The starting design is an antibody Fv set against peptidyl-tRNA hydrolase, with the third loop of its heavy chain (HC) at the center of the interface and its light chain (LC) at one edge. Every structure and binding effect described here is predicted by computation; none has been measured.

Target: MSTKQAVVVRTDLGMGTGKLAAQVAHASLSAYEDTGAKTRRAWKGEGQTKVVLKAAGESQVFELADRAGREGLPHAVIRDAGRTQLDSGTVTTLAVGPGEESTVDKVTGDLSLY

Starting design: VH: QVQLVQSGAEVKKPGASVKVSCKASGYTFDDYNINWVRQAPGQGLEWMGWIADPNDPPNYAQKVQGRVTMTADTSTSTAYMDLRSLRSDDTAVYYCARNELPSGGYYYVGMAVWGQGTTVTVSS VL: DIVMTQTPLSLSVTPGQPASISCKSSQSLDLPYRRTKLYWYLQKPGQPPQLLIYEVSKRASGVPDRFSGSGSGTDFTLKISRVEAEDVGIYYCMQNLNNLPTFGQGTKVEIK

The two are predicted to dock like this:
């Protein structure tokens, strides 16, 4: 029985490596801040396992966020602040979890690794 | 049943400290957060801080930052709020409260379980 | 800090009639397609607060369906479709957008 967090990034935006890394970090932290104590403890104790996965666009991010909510998983959708070439409020990333690996996989298991 | 039972009323002078306890029962103490919320006489609710996980550092409201220490003792299932350098405007009822987790869920929703409150009076 | 402003501060309601309480935040509490961390609590006389509504519109366990919440952005509303005697107390909205919760100032509901 293990835990993980899945962070889904939009590959259609052409984010530079630094921006993408920052957006992944925002998503991961935001979802963790909502997470209950038992799950936090398990995930941290198991090394905070993360996978980074691809989404084709905004609609897929929202569908995945909706699935995460139905599965009772913490999740966070991150929007860019507009200080780069992306428009303000552009959806960039979604974190799903941390949570039990099998439950996270129900939401993101069909997605490709980044 | 899930309960939070708080320590009794306190009367303090300005400059003193108070430590309020909150004993949990009916659930696995380590699996939930504890919030502290106060209410001055005739006033609204004011969130003071929380411990999201006994192993995480507490998060405090700006107004009390530097004067408050929130701790948890997992062996006794008890949370503590220690407020120092008391002022007359710290006179309030102090509540502990636990957020709820949805059935089968991994994230907190609102504060659904509350202690009975502890009256702290600060007067010269 | 995000300031939460409730109106009205006091309501007198005839039993069986509806009541509506407004809560406005100093900044938007949500983005589209995210959980909005907006909550409603009731504090009955002499009691600790009790959770009524979480995430804008979801009723807490045991809360009757005459309580409903709605809203988005900066504007949120709690409605009681038919006020009953046990609904007397002070109603608070609360936000938790950035894990620094703040409450509105409260709305006292009385039976007329």
């Amino acid at each position: 029985m293990s835990t993980k967090q899945a962070v889904v990034v939009r590959t259609d935006l052409g984010m530079g490596t630094g921006k993408l890394a920052a957006q992944v970090a925002h998503a991961s932290l935001s979802a963790y801040e909502d997470t209950g104590a038992k799950t936090r403890r398990a995930w941290k104790g198991e090394g905070q396992t993360k996978v980074v996965l691809k989404a084709a666009g905004e609609s897929q991010v929202f569908e995945l966020a909706d699935r995460a909510g139905r599965e009772g998983l913490p999740h966070a959708v991150i929007r860019d602040a507009g200080r780069t070439q992306l428009d303000s409020g552009t959806v960039t990333t979604l974190a799903v979890g941390p949570g039990e690996e099998s439950t996270v996989d129900k939401v993101t298991g069909d997605l490709s690794l980044y | 049943q899930v309960q939070l039972v708080q320590s009794g009323a306190e009367v303090k002078k300005p400059g003193a400290s108070v430590k309020v306890s909150c004993k949990a029962s009916g659930y696995t103490f380590d699996d939930y957060n504890i919030n502290w919320v106060r209410q001055a006489p005739g006033q609204g609710l004011e969130w003071m801080g929380w411990i999201a996980d006994p192993n995480d550092p507490p998060n405090y409201a700006q107004k009390v930052q530097g004067r408050v220490t929130m701790t948890a003792d997992t062996s006794t299932s008890t949370a503590y709020m220690d407020l120092r350098s008391l002022r007359s405007d710290d006179t309030a009822v102090y509540y502990c409260a636990r957020n709820e987790l949805p059935s089968g869920g991994y994230y907190y929703v609102g504060m659904a379980v509350w202690g009975q409150g502890t009256t702290v009076t600060v007067s010269s | 800090d995000i300031v939460m402003t409730q109106t009205p501060l006091s309501l007198s309601v005839t039993p069986g009639q509806p009541a509506s309480i407004s809560c406005k935040s100093s900044q938007s509490l949500d983005l589209p397609y995210r959980r909005t961390k907006l909550y409603w609590y009731l504090q009955k006389p002499g009691q600790p607060p009790q959770l009524l509504i979480y995430e804008v519109s979801k009723r807490a366990s045991g809360v009757p369906d005459r309580f409903s919440g709605s809203g988005s952005g900066t504007d949120f509303t709690l409605k009681i479709s038919r006020v009953e005697a046990e609904d007397v107390g002070i109603y608070y909205c609360m936000q938790n957008l950035n894990n620094l919760p703040t409450f509105g100032q409260g709305t006292k509901v009385e039976i007329k």

Numbering is sequential along each chain, with no antibody scheme applied. In CDR-H3, HC Y106, Y107 and Y108 lie across the target's D34–G36 and G72–P74 loops. HC D31, D53 and D56 form salt bridges with a basic target helix carrying R40, R41 and K44. LC R35 and K37 pair with target D34, while LC Y33 rests against target F62. Each mutant is built from the running best and compared with it.

## Mutant 1: LC R35P+N96D

LC R35 forms a salt bridge with target D34, and LC N96 has no stable contact. The pair is predicted to impair binding, so the starting design stays.

The mutant cannot be placed reliably on the target. Proline removes a positive charge and restricts the backbone, while aspartate adds a negative charge. Either could be unhelpful on the side of the binder facing acidic target residues.

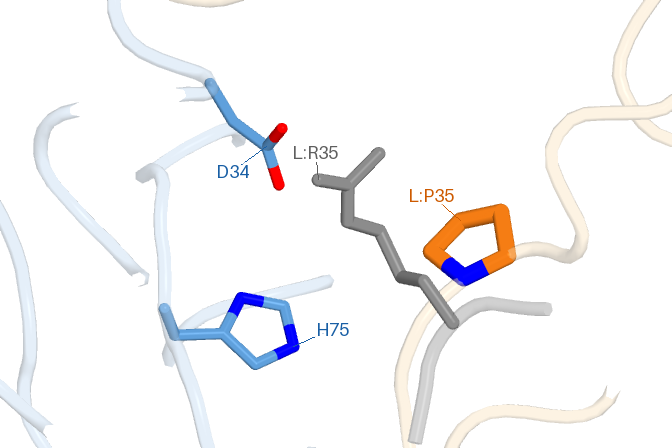
LC R35P near target D34 and H75, with the old side chain gray, the new one orange and the target's residues blue. Each close-up shows one of several predicted models, with close polar atoms joined by dashes; the text follows the consensus of the predictions, so the two can differ.

## Mutant 2: HC D56L + LC Y33F

HC D56 hydrogen-bonds to target Y32 and pairs with R40 and K44, while LC Y33 leans on target F62. This mutant underperforms in silico.

Its binding mode is uncertain. Leucine cannot replace the carboxylate's polar interactions, which seems the likelier cost, although the lost tyrosine hydroxyl may also matter.

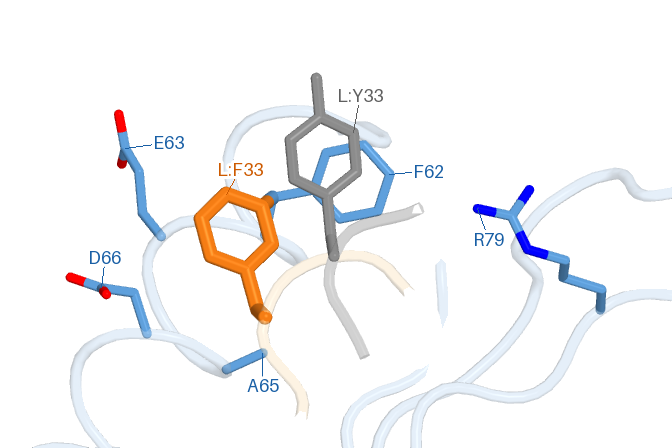
LC Y33F with target F62, A65, D66 and R79.

## Mutant 3: HC G105S

HC G105, just ahead of the CDR-H3 tyrosines, only grazes target G72. The serine version is a better predicted binder and becomes the running best.

Serine grazes G72 too, so the contacts do not explain the gain. It may steady the loop by allowing fewer backbone conformations than glycine.

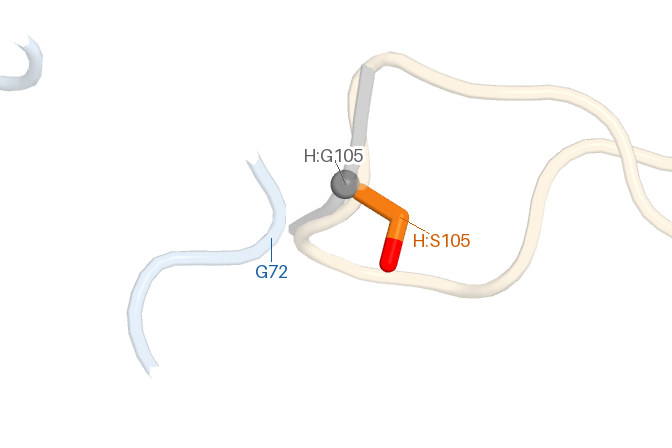
HC G105S beside target G72.

## Mutant 4: HC A52Q+D56E

HC A52 sits against target R40, and HC D56 engages target Y32, R40 and K44. The mutant is superior by the score, and both edits carry forward.

HC Q52 keeps the R40 contact and adds a hydrogen bond to the backbone of target E33. HC E56 retains the aspartate's polar interactions and also lies against target Y32 and R40. Elsewhere, HC L101 now meets target G36. Longer polar side chains probably span this gap better, though neither edit can take the credit alone.

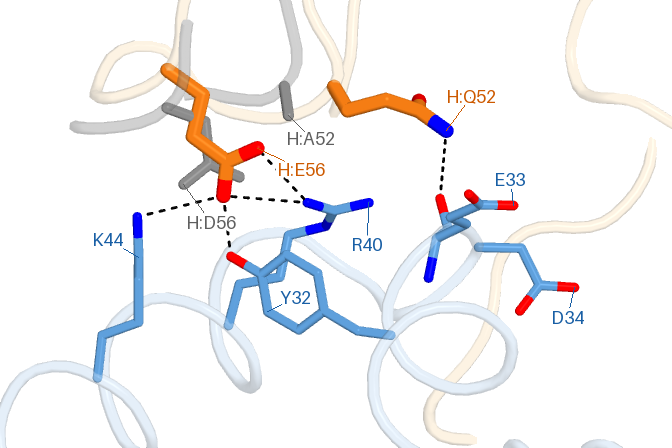
HC A52Q+D56E with target Y32, E33, R40 and K44.

## Mutant 5: HC G104L

HC G104 makes only glancing contact with target E71 and G72. Leucine here is predicted to impair binding severely.

No dependable pose emerges. Since the glycine contributes so little contact, its value may lie in the backbone shape it permits CDR-H3.

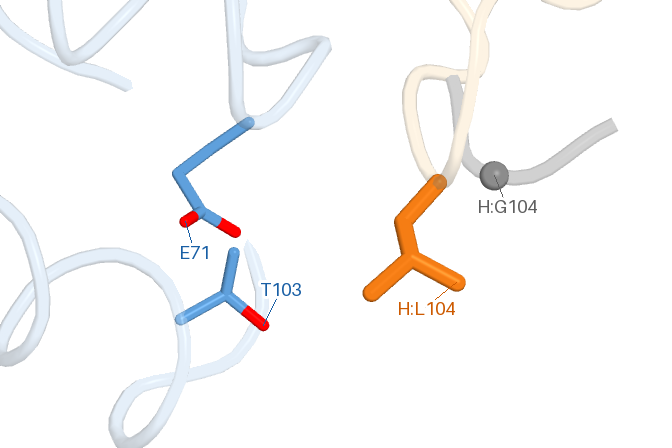
HC G104L near target E71 and T103.

## Mutant 6: HC E56D+Y106N

HC E56 engages target Y32, R40 and K44. HC Y106 nestles among target T39, L73, P74, G99 and E100, hydrogen-bonds to E100 and T103, and pairs its backbone with G36 and G72. The result is inferior by the score.

HC N106 keeps only the backbone bonds, and HC D56 only the K44 salt bridge. HC Q52 gains a hydrogen bond to target R40, while HC D53 leaves target A37. Both replacements are smaller, so lost packing and reach are plausible causes.

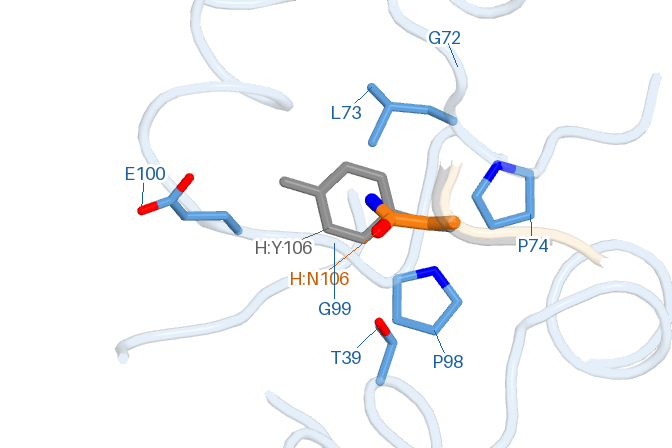
HC Y106N among target T39, L73, P74, G99 and E100.

## Mutant 7: HC Y106H+Y107D

HC Y106 fills the pocket just described, and HC Y107 covers target D34, G72, L73 and P74. Changing both gives a much poorer predicted binder.

The complex is no longer modelled with confidence. Histidine offers less ring surface and reach, and aspartate would bring a negative charge close to target D34. Their effects cannot be separated here.

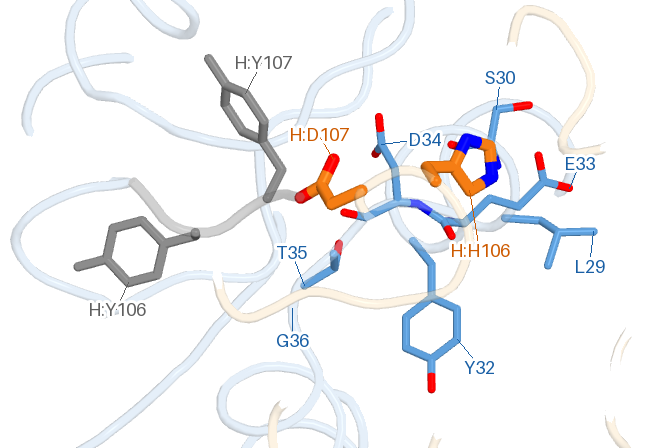
HC Y106H+Y107D overlaid on the earlier design's pose, with target E33, D34, T35 and G36.

## Mutant 8: HC Y107R

This time HC Y107, lying over target D34 and G72–P74, is changed alone. The mutant underperforms badly in silico.

It finds no convincing placement, even though arginine could in principle pair with D34. With aspartate also present in a losing mutant, the site appears to prefer a broad, neutral ring to either charge.

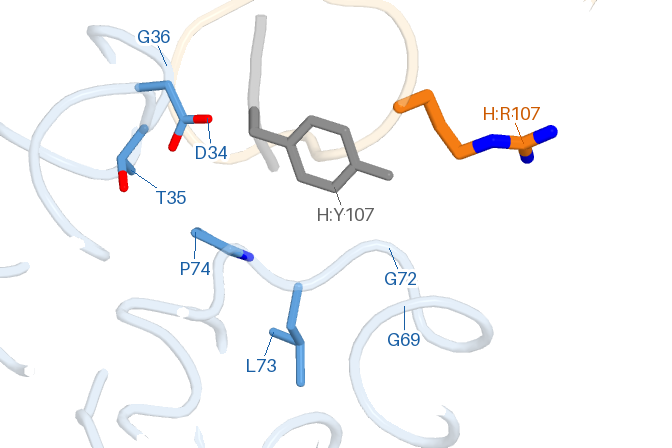
HC Y107R superposed on the earlier design's pose, with target D34, G72, L73 and P74.

## Mutant 9: HC N33L+Q52A

HC N33 has no consistent target contact, whereas HC Q52 bonds to the backbone of target E33 and touches R40. Together, the edits are predicted to impair binding sharply.

The pose is unresolved. Alanine gives up the glutamine's hydrogen bond, but earlier designs docked with alanine there. Leucine may therefore contribute, perhaps by disturbing the neighboring loops.

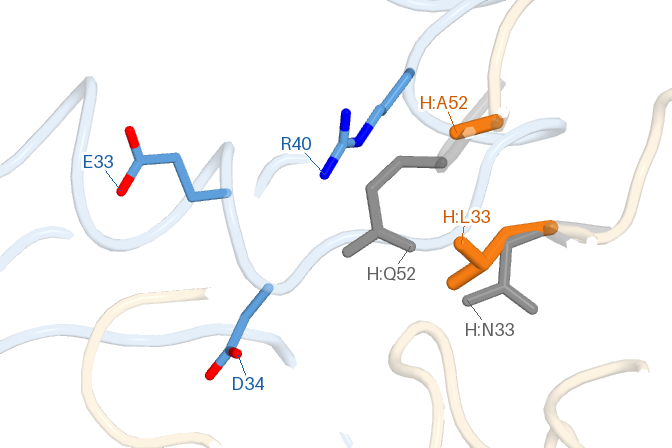
HC N33L+Q52A with target E33, D34 and R40.

## Mutant 10: HC Y108N + LC Y33D

HC Y108 lies along target T35 and G36 and hydrogen-bonds to the backbones of D34 and A37. In the running best, LC Y33 touches target F62 and A65, and its backbone bonds to H75. The mutant is far inferior by the score.

HC N108 retains only the D34 backbone bond, and LC D33 touches and hydrogen-bonds to H75 alone. HC Q52 trades its bond to target E33 for one to R40, HC D53 comes off target A37, and HC Y106 loses its bond to target T103. Removing both rings seems to loosen the fit well beyond the edited sites.

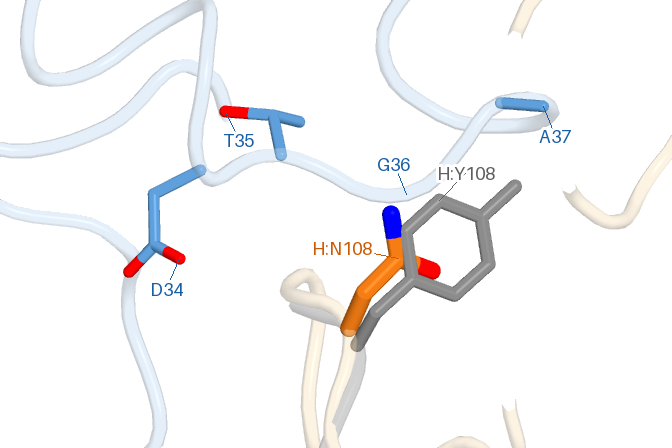
HC Y108N along target D34, T35, G36 and A37.

## Mutant 11: HC Y32T + LC P32Q

HC Y32 brushes target A37, and LC P32 rests on target V77. This pair makes a far poorer predicted binder.

No trustworthy pose is obtained. The modest original contacts hardly explain so large a loss, so the tyrosine or the proline may help hold its own loop in shape.

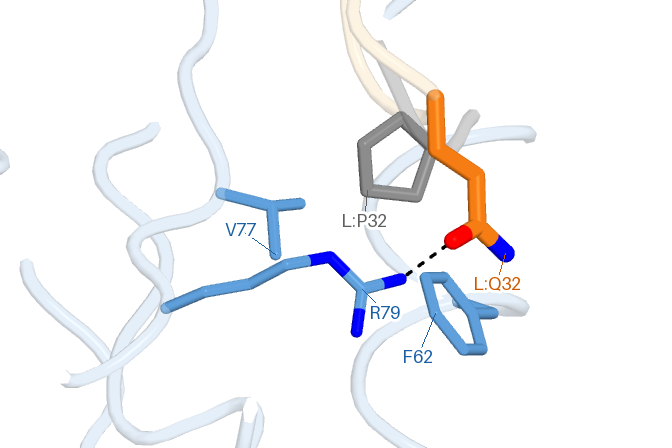
LC P32Q near target F62, V77 and R79.

## Mutant 12: HC D30E+D31S

HC D30 hydrogen-bonds to target R41 through its backbone. HC D31 forms a salt bridge with R41 and lies against target K38. The mutant underperforms by a wide margin in silico.

HC E30 keeps the backbone bond and adds some packing with R41, but HC S31 only skims target A37, K38 and R41. The missing salt bridge is the likely cost, and the longer acid next door does not restore it.

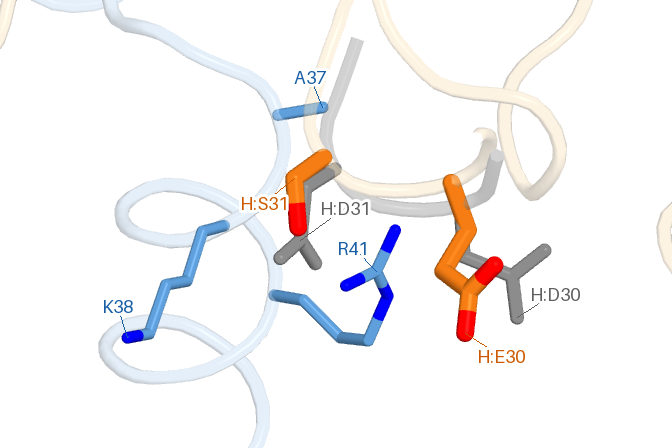
HC D30E+D31S facing target A37, K38 and R41.

## Mutant 13: HC D31G

Here the only change is to HC D31, the partner of target K38 and R41. Glycine is predicted to impair binding greatly.

The Fv has no well-defined position on the target. Glycine may also loosen the loop, but it shares with serine the loss of the carboxylate, suggesting that this helix needs an acid opposite it.

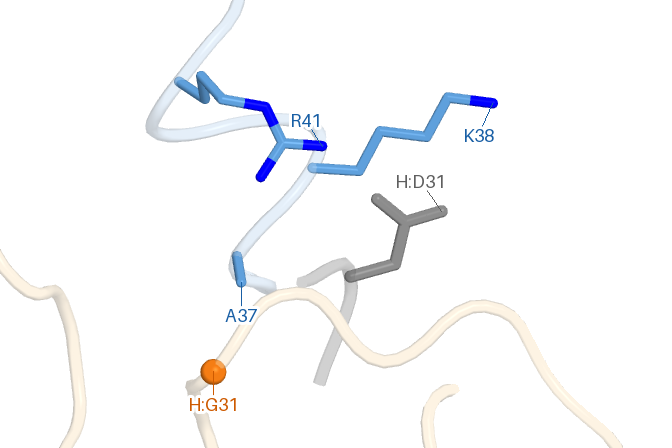
HC D31G laid over the earlier design's pose, with target A37, K38 and R41.

## Mutant 14: HC D30T+G104L

HC D30 uses its backbone to engage target R41, and HC G104 lightly touches target E71 and G72. The combination is much inferior by the score.

A pose does emerge, with both new residues keeping those contacts. However, HC Q52 loses its bond to target E33, HC L101 leaves target G36, and HC Y108 loses its backbone pairing with target D34. G104L already does badly alone, so it is the main suspect, possibly through a shift in CDR-H3.

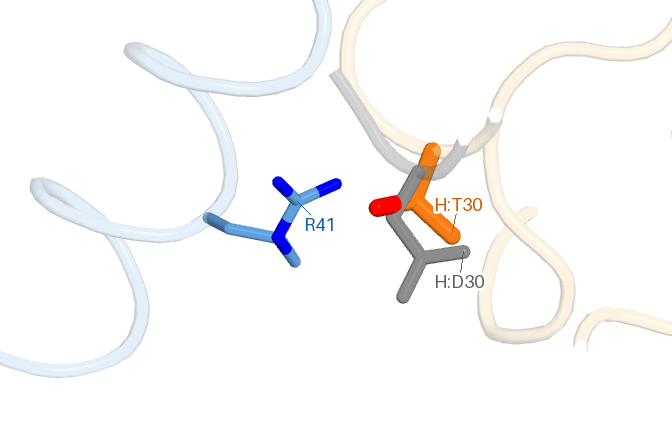
HC D30T beside target R41.

## Mutant 15: LC N99K

LC N99 is only marginally in contact with target E33 in the running best. The lysine mutant is a poorer predicted binder.

LC K99 nevertheless rests on E33, bonds to its backbone and forms a salt bridge with target D34. These contacts do not account for the loss. Perhaps another positive charge near LC R35 and K37 gains too little to repay the cost of shedding water.

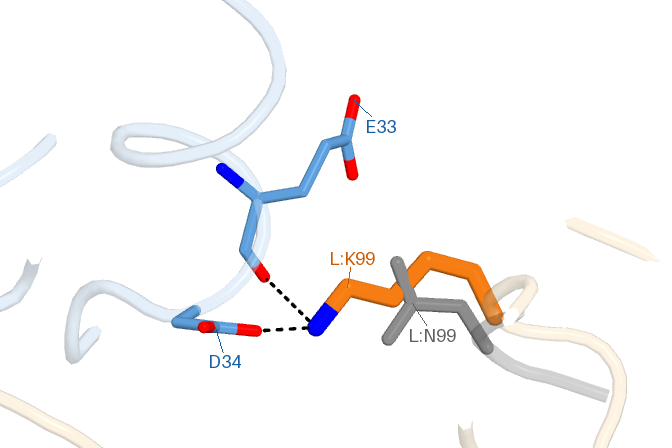
LC N99K with target E33 and D34.

## Mutant 16: HC N55Y + LC L31F

HC N55 scarcely reaches target R41, and LC L31 has no persistent contact. This mutant strongly outperforms the running best in silico and replaces it.

HC Y55 now lies against R41, while LC F31 settles among target F62, V77, R79 and V91. HC E56 gives up its packing on target Y32. Aromatic rings suit both an arginine's side chain and a largely hydrophobic patch, so added buried surface probably explains the gain. Neither edit is tested alone.

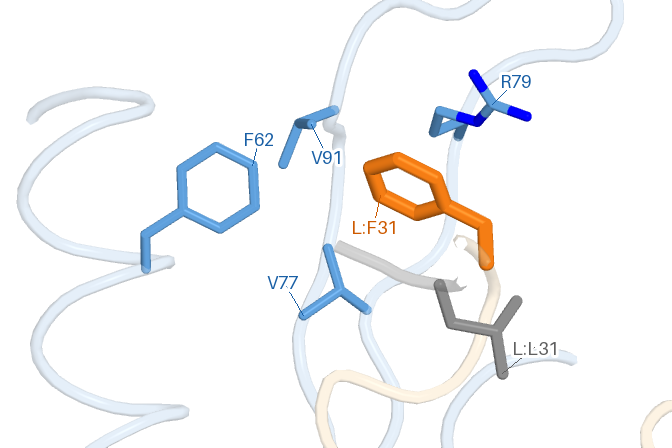
LC L31F among target F62, V77, R79 and V91.

## Mutant 17: HC L101Y+Y107R

HC L101 touches target G36, and HC Y107 covers target D34 and G72–P74. The pair is predicted to impair binding heavily, leaving the running best unchanged.

The docking is again unreliable. Y107R alone produced a large loss in the earlier background, so this says little about tyrosine at HC 101.

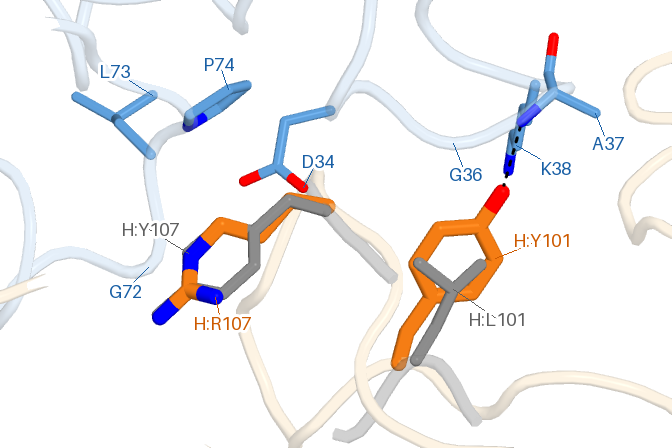
HC L101Y+Y107R with target D34, G36, G72, L73 and P74.

## The resulting design

The overall best is mutant 16, carrying HC A52Q+N55Y+D56E+G105S and LC L31F. It is a far better predicted binder than the start, and its interface is modelled with confidence.

Final design: VH: QVQLVQSGAEVKKPGASVKVSCKASGYTFDDYNINWVRQAPGQGLEWMGWIQDPYEPPNYAQKVQGRVTMTADTSTSTAYMDLRSLRSDDTAVYYCARNELPSGSYYYVGMAVWGQGTTVTVSS VL: DIVMTQTPLSLSVTPGQPASISCKSSQSLDFPYRRTKLYWYLQKPGQPPQLLIYEVSKRASGVPDRFSGSGSGTDFTLKISRVEAEDVGIYYCMQNLNNLPTFGQGTKVEIK

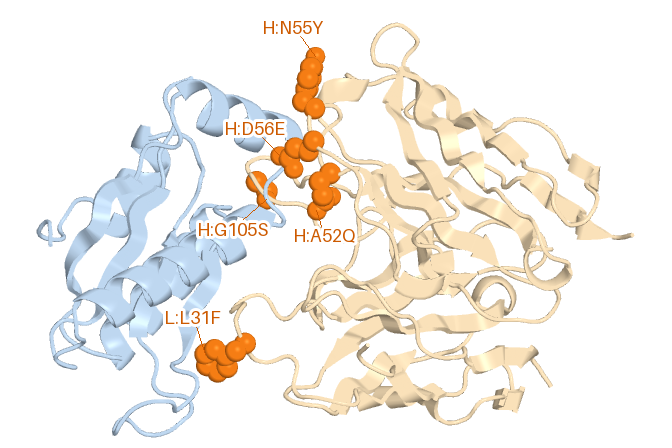
The whole final complex, with the target pale blue, the binder pale orange and side chains that differ from the start as orange spheres.

## What this target wants

At the center, the predictions favor tyrosines at HC 106–108, whose rings and backbone fit the target's D34–G36 and G72–P74 loops. They also favor glycine at HC 104 and serine over glycine at HC 105.

Along the basic target helix, the preferred arrangement has acids at HC 31, 53 and 56, with glutamate at 56, supported by HC Q52 and Y55. On the LC side, it has F31 on the target's F62/V77/V91 patch, P32 and Y33 retained, and R35 and K37 paired with target D34. Many of these preferences rest on paired edits, and HC D53 and LC K37 are supported only by their modelled contacts.

The predictions argue against shrinking the central rings, putting a charge at HC 107, removing the acid at HC 31 or placing leucine at HC 104. They also caution against judging by contacts alone: LC K99 adds a salt bridge yet lowers predicted binding, while HC S105 raises it with no new contact.